Mutating a nanobody against bacterial thymidylate synthase

Target, bacterial thymidylate synthase (possibly a single domain): MQITHLLEYTSRTQLRQWLAENHQTAKECWVTVNRSKQPRTDCIPYVEAVEEALCFGWIDSTVKRLPDGRCAQRLSPRRKSSHWTDLNLQRCRSLAERGLMTEAGWQAMPE

Starting nanobody, numbered sequentially along the chain: QVQLVESGGGLVQPGRSLRLSCAASGYKSGVRYNAWYRQAPGKQRELVASIFKKKFEYYADSVKGRFTISRDNGKNTVYLQMNSLKPEDTAVYYCNVNARRYWGQGTQVTVSS

Co-folded model of the target and the binder:
């Protein structure tokens, strides 16, 4: 799977803006994330990228390691029949309580 | 248009119970997440309880074991059963649907001797 559109963002706010504009029309994105224990300022913490994806009915999948220690995280629209882990359901509950969920995120949730 | 109506508040003595209701309509995505907040005079609105997917219930530590949130599957109505009420529970109670920034008038709960 090739990285097609790498979003080299440093804050979740940038990713949120991209998702707000593109979540209905784009098939995927790749975003630079930090999956390590050591803090980084040149990319988004992995969990924050997953959270923004969930807010718009998207999900994380494939990850590729970059030479500089960051990861390229694939995000794509969640299918209606997709499996929901308890962890992602708990993330959605927390996001709702923080006022971050969008209508698209709610529409992607199971009944 | 979205509508949110809270009811069931009142004046009660400590140790008594009240059951709050919230009727909601006009939500295009349906009602998926319900929450009760409360606001005491001079304080910020705080989350009291929430329910998601009939299964994931949250309660603030101050109300755990005393309050129960529930939802009527056949109606867009959410409930808060408040048992063993304390003076500290005195507040205006608001329901919230799908975490939207839309609030009704709330329902006053007063617990005093």
């Amino acid at each position: 799977m090739q990285i097609t559109h790498l979003l080299e963002y440093t804050s979740r706010t940038q990713l949120r803006q991209w998702l707000a504009e593109n979540h209905q029309t784009a098939k995927e994105c790749w975003v630079t994330v930090n999956r390590s224990k050591q803090p980084r300022t040149d990319c988004i913490p992995y969990v924050e990228a997953v959270e923004e994806a969930l807010c718009f009915g998207w999900i994380d999948s494939t990850v590729k390691r970059l030479p500089d220690g960051r990861c390229a995280q694939r995000l794509s629209p969640r299918r209606k029949s997709s499996h929901w882990t308890d962890l992602n359901l708990q993330r959605c509950r927390s996001l709702a309580e923080r006022g971050l969920m969008t209508e698209a995120g709610w529409q992607a949730m199971p009944e | 248009q979205v509508q949110l109506v809270e009811s069931g508040g009142g004046l009660v003595q400590p140790g008594r119970s009240l059951r709050l209701s919230c009727a909601a309509s006009g939500y295009k995505s349906g009602v998926r997440y319900n929450a009760w907040y409360r606001q005491a005079p001079g304080k910020q609105r705080e989350l009291v309880a929430s329910i998601f997917k009939k299964k994931f219930e949250y309660y603030a530590d101050s109300v755990k074991g005393r309050f129960t949130i529930s939802r009527d599957n056949g109606k867009n109505t959410v409930y808060l059963q408040m048992n063993s009420l304390k003076p500290e529970d005195t507040a205006v109670y608001y329901c919230n649907v799908n975490a939207r920034r839309y609030w009704g008038q709330g329902t006053q709960v007063t617990v005093s001797s």

Nothing here was measured; all structures and outcomes are computed predictions.

The first mutant combines p.Ser29Leu, p.Phe52Trp and p.Ala99Val in the binder's CDR1, CDR2 and CDR3 loops, respectively. The starting design cannot be placed reliably on the target, so its contacts are unknown. Is there any binding penalty?

Result: Yes, a penalty is predicted, and the starting design remains the current lead. The mutant's placement is also uncertain, so contacts cannot explain the loss.

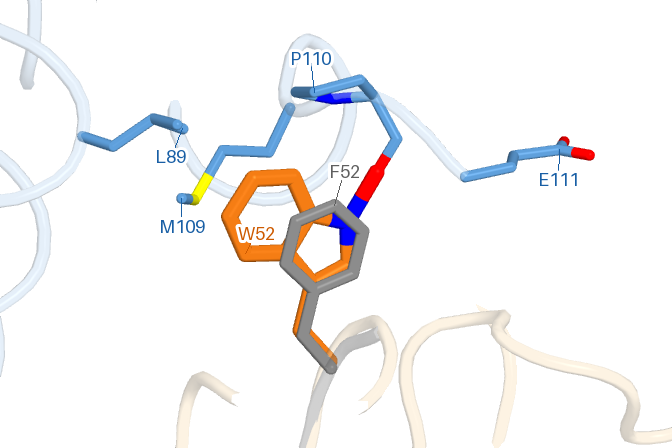
Mutation p.Phe52Trp near target Leu89, Met109, Pro110 and Glu111, with the old binder overlaid on the new pose (old side chain gray, new orange, target blue). Only one of the repeated predictions is pictured each time, with dashes for its possible hydrogen bonds; a bond that most other predictions lack is treated as absent in the text.

Is binding gained or reduced with p.Val31Arg, which puts a long, positively charged side chain in CDR1?

Result: Neither; predicted binding is about the same. There is still no dependable pose, and the mutation is dropped.

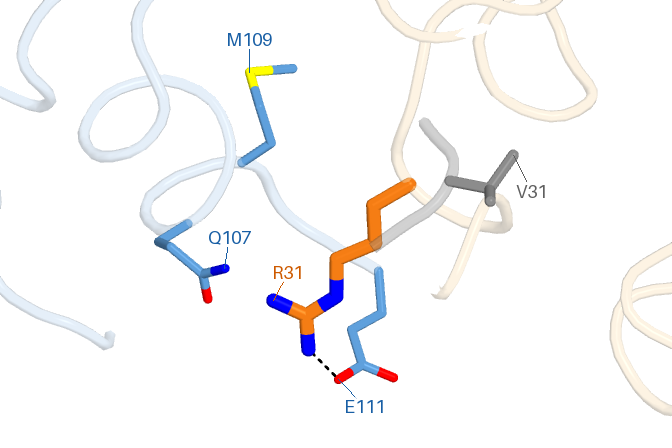
Mutation p.Val31Arg near target Gln107, Met109 and Glu111, with the old binder overlaid on the new pose.

In CDR2, p.Ser50His replaces a small hydroxyl with an imidazole ring. How would you characterise its impact on the bound state?

Result: The modelled bound state is essentially unaltered in stability, and its geometry remains uncertain. The binder keeps Ser50.

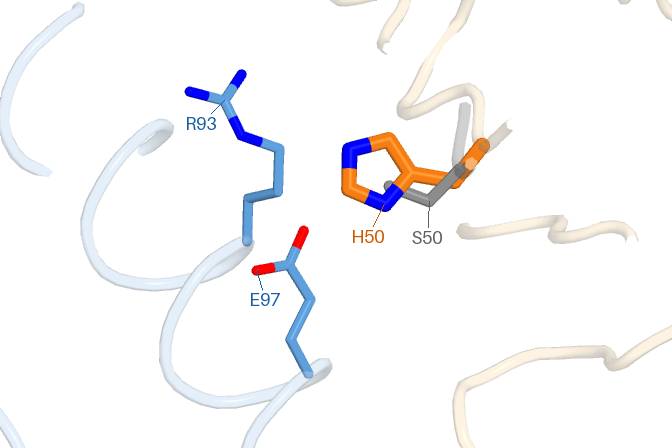
Mutation p.Ser50His near target Arg93 and Glu97.

Can you tell whether pairing p.Ser29Val in CDR1 with p.Phe52Thr in CDR2 gains or loses affinity?

Result: It loses predicted affinity and is discarded. Removing the aromatic ring may matter, but with two mutations and no trustworthy pose, the cause is unresolved.

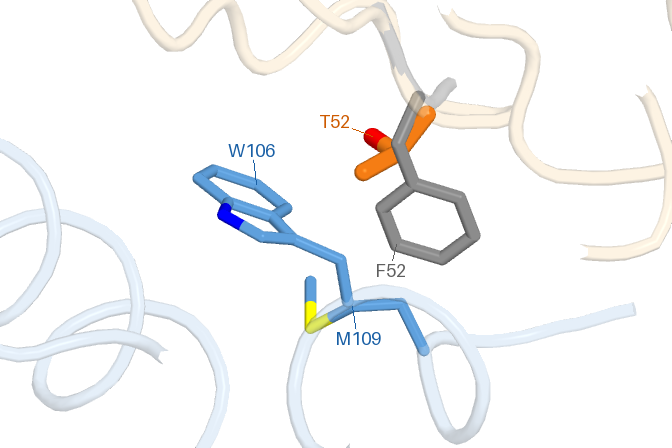
Mutation p.Phe52Thr near target Trp106 and Met109, with the old binder overlaid on the new pose.

Do p.Phe56Leu in CDR2 and p.Asn98Arg in CDR3 together strengthen the binder's hold?

Result: No, computed binding stays roughly where it was. The binder still has no clear placement, and neither mutation is kept.

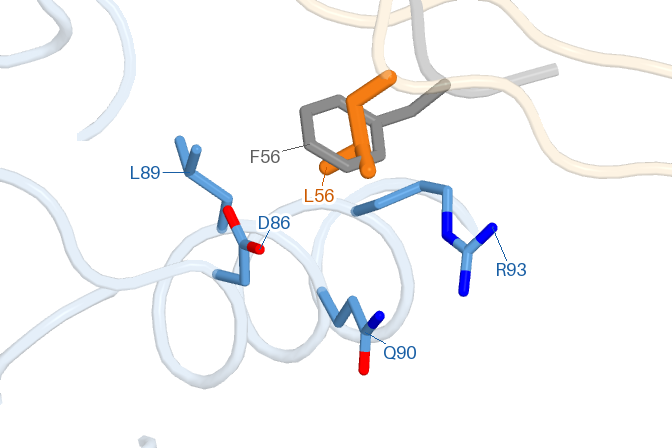
Mutation p.Phe56Leu near target Asp86, Leu89, Gln90 and Arg93.

Should you prioritize a mutant that removes a CDR1 side chain with p.Ser29Gly and enlarges a CDR2 ring with p.Phe56Trp?

Result: There is no particular reason to; expected binding is about unchanged and the pose unresolved. The current lead stands.

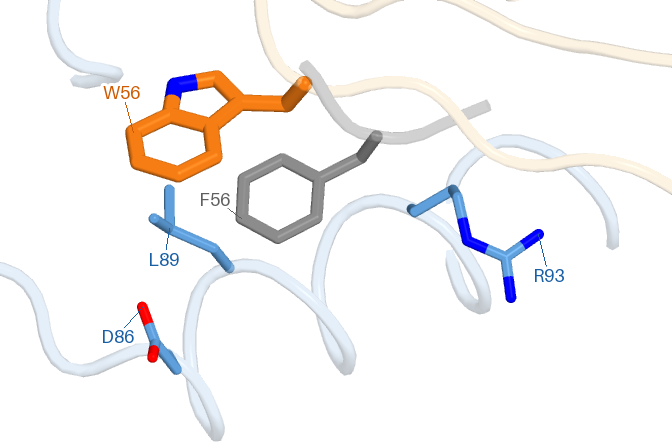
Mutation p.Phe56Trp near target Asp86, Leu89 and Arg93.

Is there any binding penalty from combining p.Gly30Ser in CDR1 with p.Lys53Pro and p.Lys54Arg, which replace neighbouring CDR2 lysines?

Result: None; the prediction is a bonus, and this mutant becomes the current lead, now with a credible pose. Binder Pro53 rests against target Met109. Binder Arg54 forms a salt bridge with target Asp86, lies against Trp84 and Leu89, and hydrogen-bonds to the Trp84 backbone. Binder Ser30 makes no consistent contact. Proline may stiffen the loop while offering methionine a nonpolar partner, though no mutation can be credited alone.

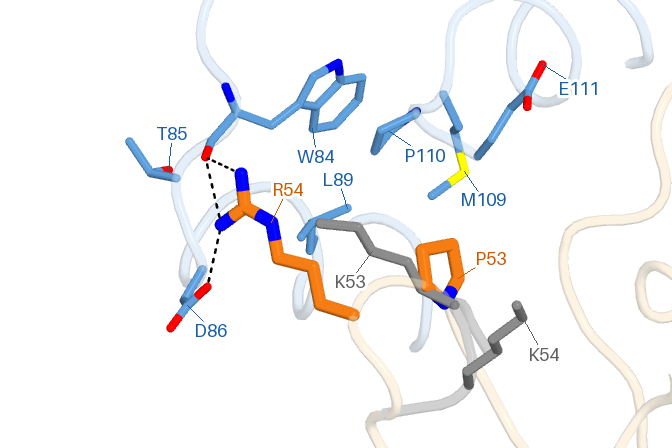
Mutations p.Lys53Pro and p.Lys54Arg near target Trp84, Asp86, Leu89 and Met109.

Binder Val31 has no lasting contact, while Phe56 lies against target Asp86, Leu89 and Gln90. Is binding gained or reduced with p.Val31Arg plus p.Phe56Leu?

Result: Gained, by a large predicted margin, and both join the current lead. Binder Arg31 forms a salt bridge with target Glu111, while Leu56 only grazes target Leu89, Gln90 and Arg93. The pose shifts: binder Arg32 trades its contacts with target Met109 and Pro110 for a salt bridge to Glu103, and binder Pro53 and Arg54 settle against target Pro110. The new charge pairs plausibly drive the gain. Both mutations appeared earlier without benefit, suggesting that they depend on each other or on the remodelled loops.

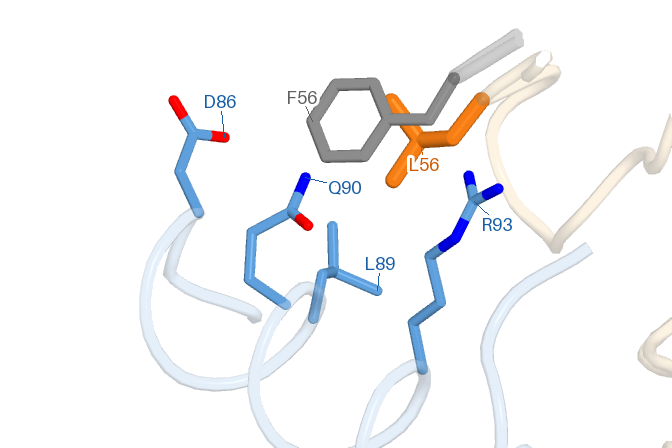
Mutation p.Phe56Leu beside target Asp86, Leu89, Gln90 and Arg93.

Binder Tyr33 in CDR1 sits against target Glu97 and Trp106, and binder Glu57 in CDR2 just brushes target Arg93. How would you characterise the impact of p.Tyr33Leu with p.Glu57Ile on the bound state?

Result: The modelled bound state is stabilised, and both are carried forward. Binder Leu33 keeps the contact with target Trp106, and Ile57 still only brushes target Arg93. Binder Ser30 now meets target Glu111, and binder Ala99 moves its packing from target Ala96 to Glu97. Leucine may cover the tryptophan with less crowding, although its effect is not isolated.

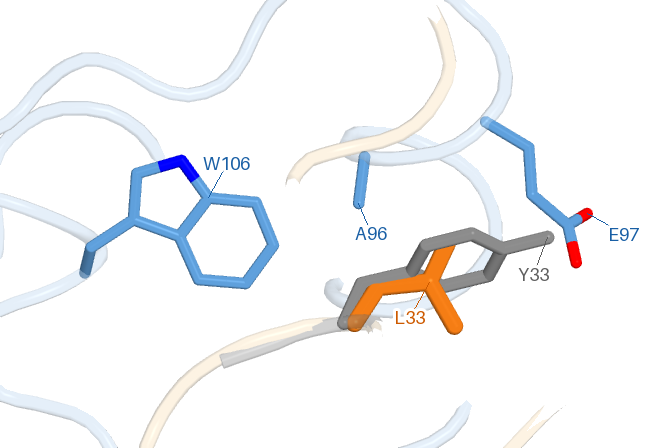
Mutation p.Tyr33Leu near target Ala96, Glu97 and Trp106.

Binder Ala99 in CDR3 now leans on target Glu97. Does the p.Ala99Gly mutant gain or lose affinity?

Result: It loses a great deal of predicted affinity, so alanine stays. Glycine scarcely reaches target Ala96 and Glu97. Removing the methyl group probably costs packing and loosens the loop, making its bound shape harder to hold.

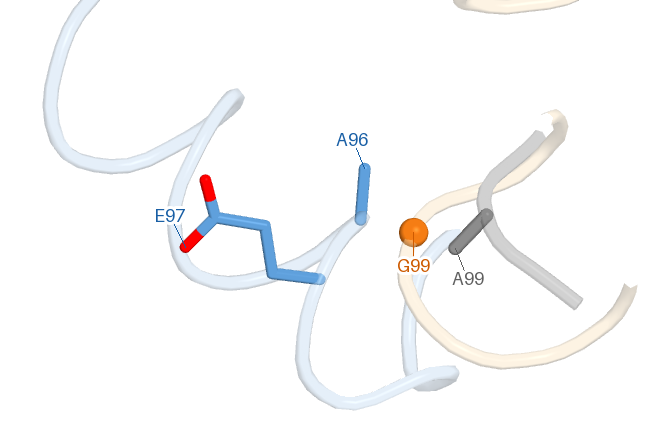
Mutation p.Ala99Gly near target Ala96 and Glu97.

Binder Ser29 in CDR1 has no regular partner on the target. Does p.Ser29Ile strengthen the binder's hold?

Result: Yes, predicted binding strengthens, and this mutant becomes the current lead. Ile29 has no regular partner either, but binder Tyr27 gains packing and a hydrogen bond with target Glu103, and binder Arg31 reaches target Met109. Binder Ser30, Arg54 and Ala99 lose their packing against target Glu111, Leu89 and Glu97, respectively. The benefit seems indirect, perhaps through reshaping CDR1. Leucine and valine here appeared in poorer mutants, but alongside other mutations and on the starting design.

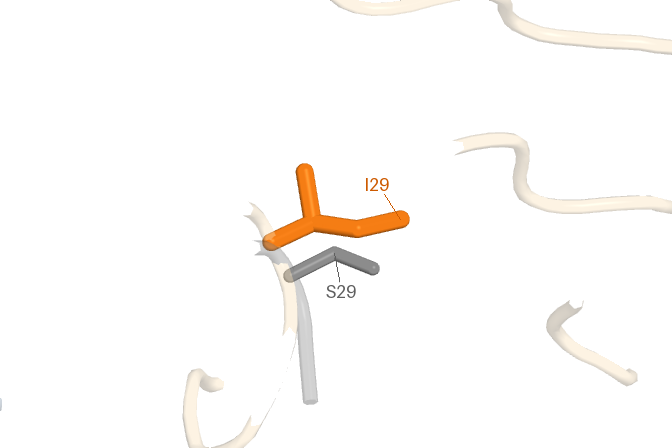
Mutation p.Ser29Ile, with no target residue near enough to draw.

Binder Arg32 in CDR1 forms a salt bridge with target Glu103, lies against Trp106 and hydrogen-bonds to its backbone. In CDR3, Ala99 skims target Ala96 and Glu97, while binder Arg100 hydrogen-bonds to the target's Glu97 backbone and touches Arg98. Should you prioritize combining p.Arg32Thr, p.Ala99Ile and p.Arg100Glu?

Result: No, deprioritize it; predicted binding falls sharply and the pose becomes unreliable. Threonine cannot replace the salt bridge, glutamate may be repelled by target Glu97, and isoleucine may crowd its site. These possibilities cannot be separated, and none of the mutations is kept.

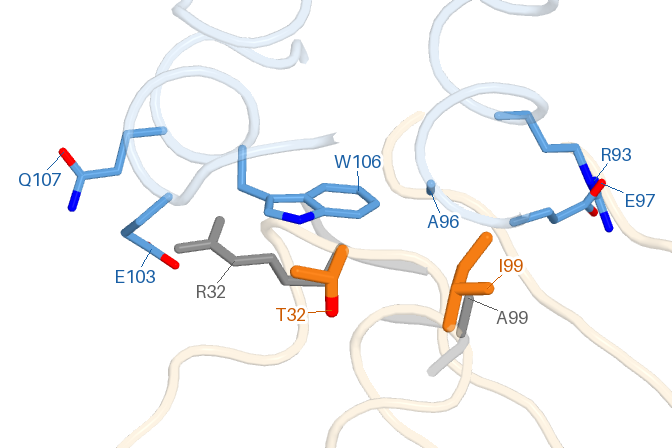
Mutations p.Ala99Ile and p.Arg32Thr near target Ala96, Glu97, Glu103 and Trp106, with the mutant overlaid on the earlier pose.

Binder Tyr58 in CDR2 makes only glancing contact with target Arg93. Is there any binding penalty from p.Tyr58Phe?

Result: None is predicted, and no bonus either, so tyrosine stays. Phenylalanine makes the same light contact, although binder Arg31 loses its packing against target Pro110. The hydroxyl appears to contribute little.

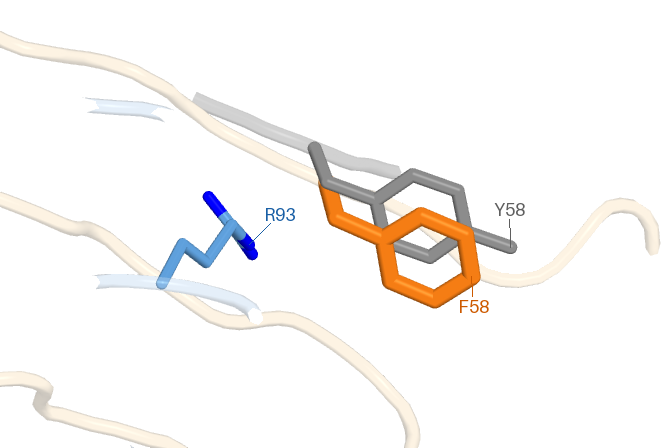
Mutation p.Tyr58Phe near target Arg93.

In CDR2, Phe52 nestles among target Leu89, Cys92, Arg93, Trp106 and Met109, while binder Arg54 touches target Pro110 and shares a backbone-to-backbone hydrogen bond with Glu111. In CDR3, Asn98 contacts target Trp106. Is binding gained or reduced with p.Phe52Leu, p.Arg54Leu and p.Asn98Val together?

Result: Reduced, according to the prediction, and the current lead stands. Binder Leu52 no longer packs against target Cys92 or Trp106. Binder Leu54 touches target Leu89 and Pro110 but lacks the backbone bond, while binder Val98 still meets target Trp106. Hydrogen bonds from binder Arg32 to target Trp106 and from binder Ser50 to target Arg93 also disappear, despite some new packing elsewhere. Leucine at 52 may underfill the hydrophobic patch, but the other mutations could share responsibility.

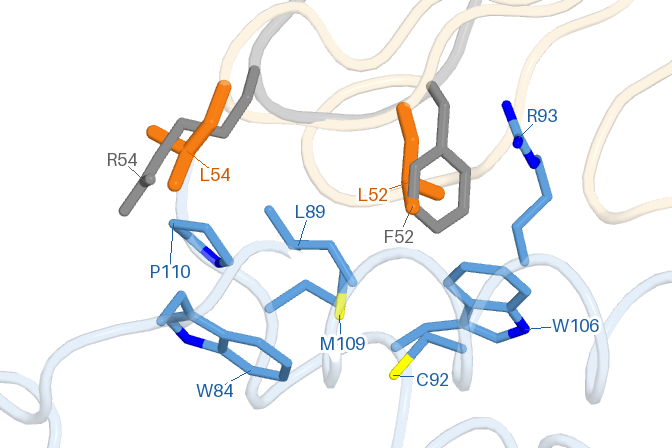
Mutations p.Phe52Leu and p.Arg54Leu near target Leu89, Cys92, Arg93, Trp106, Met109 and Pro110.

Binder Tyr27 in CDR1 rests against target Glu103 and hydrogen-bonds to it. How would you characterise the impact of p.Tyr27Arg on the bound state?

Result: The modelled bound state is strongly destabilised, with no dependable pose left, so tyrosine is retained. An opposite charge alone seems insufficient: target Glu103 already pairs with binder Arg32, and another arginine may disturb that arrangement while sacrificing the ring's fit.

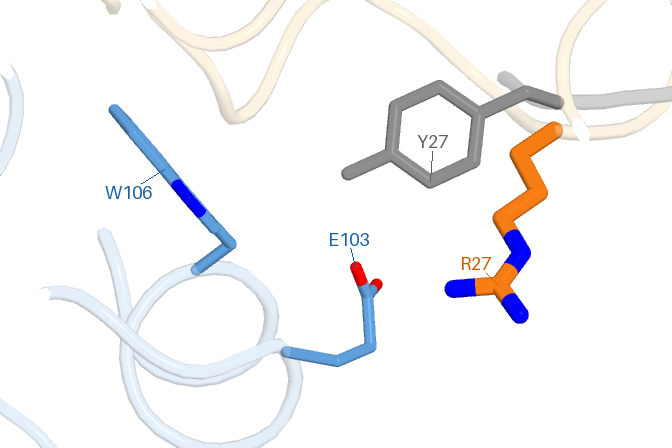
Mutation p.Tyr27Arg near target Glu103 and Trp106, with the mutant overlaid on the earlier pose.

Binder Arg54 lies against target Pro110 and bonds to Glu111 through their backbones. Does the p.Arg54Tyr mutant gain or lose affinity?

Result: It loses predicted affinity heavily and is set aside. Tyrosine touches both target residues, but the backbone hydrogen bond is gone, as is the bond from binder Arg32 to target Trp106. The mutant containing Leu54 lost the same bonds, suggesting that arginine helps keep the loops aligned with the target.

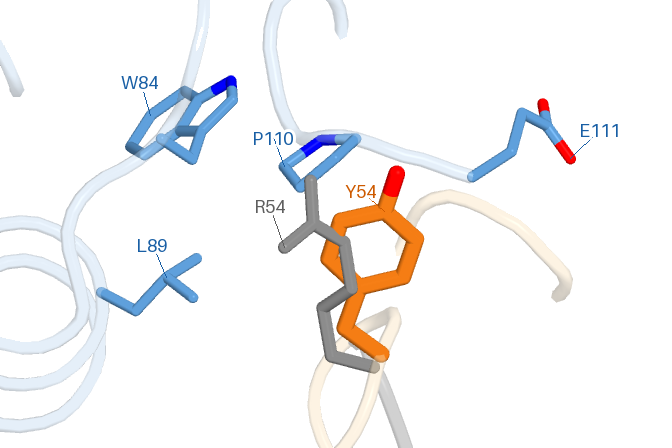
Mutation p.Arg54Tyr near target Trp84, Leu89, Pro110 and Glu111.

Binder Arg100 in CDR3 hydrogen-bonds to the backbone of target Glu97 and lies alongside Arg98. Does p.Arg100His strengthen the binder's hold?

Result: No, predicted binding stays roughly level, and arginine is kept. Histidine preserves the hydrogen bond without the Arg98 packing, while binder Arg54 regains contact with target Leu89. The bond may matter more here than length or charge.

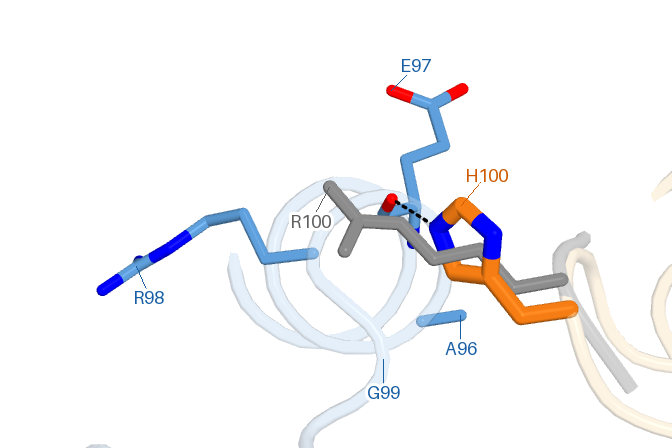
Mutation p.Arg100His near target Ala96, Glu97, Arg98 and Gly99.

The best design overall, predicted to bind far better than the start, carries p.Ser29Ile, p.Gly30Ser, p.Val31Arg, p.Tyr33Leu, p.Lys53Pro, p.Lys54Arg, p.Phe56Leu and p.Glu57Ile: QVQLVESGGGLVQPGRSLRLSCAASGYKISRRLNAWYRQAPGKQRELVASIFPRKLIYYADSVKGRFTISRDNGKNTVYLQMNSLKPEDTAVYYCNVNARRYWGQGTQVTVSS

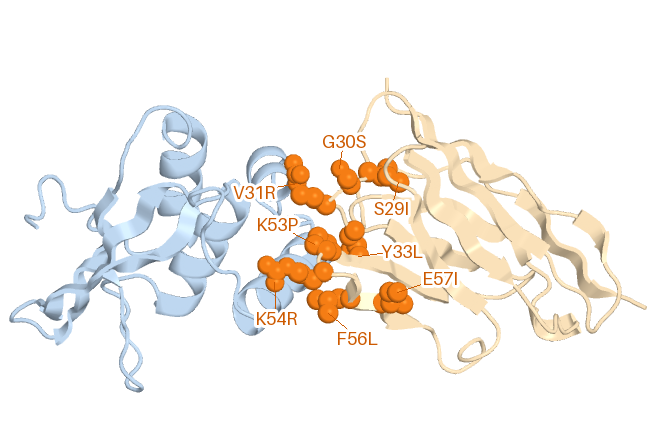
The final complex, with the target pale blue, the binder pale orange and the mutated side chains as orange spheres.

Against this target, the predictions favor a hydrophobic centre bordered by salt bridges and hydrogen bonds. Binder Phe52 covers target Leu89, Cys92, Trp106 and Met109, supported by compact nonpolar side chains at binder positions 33, 53 and 56. Binder arginines at 31 and 32 pair with target Glu111 and Glu103, and binder Tyr27 also hydrogen-bonds to Glu103. Binder Ser50 bonds to target Arg93, and binder Asn98 rests against target Trp106.

Elsewhere on the binder, the predictions favor arginine at 54, alanine at 99 and isoleucine at 29, and they tolerate phenylalanine at 58 and histidine at 100. They argue against arginine at 27, tyrosine at 54 and glycine at 99. Replacing Phe52 or Arg32 also looks risky, although that evidence comes only from combined mutations.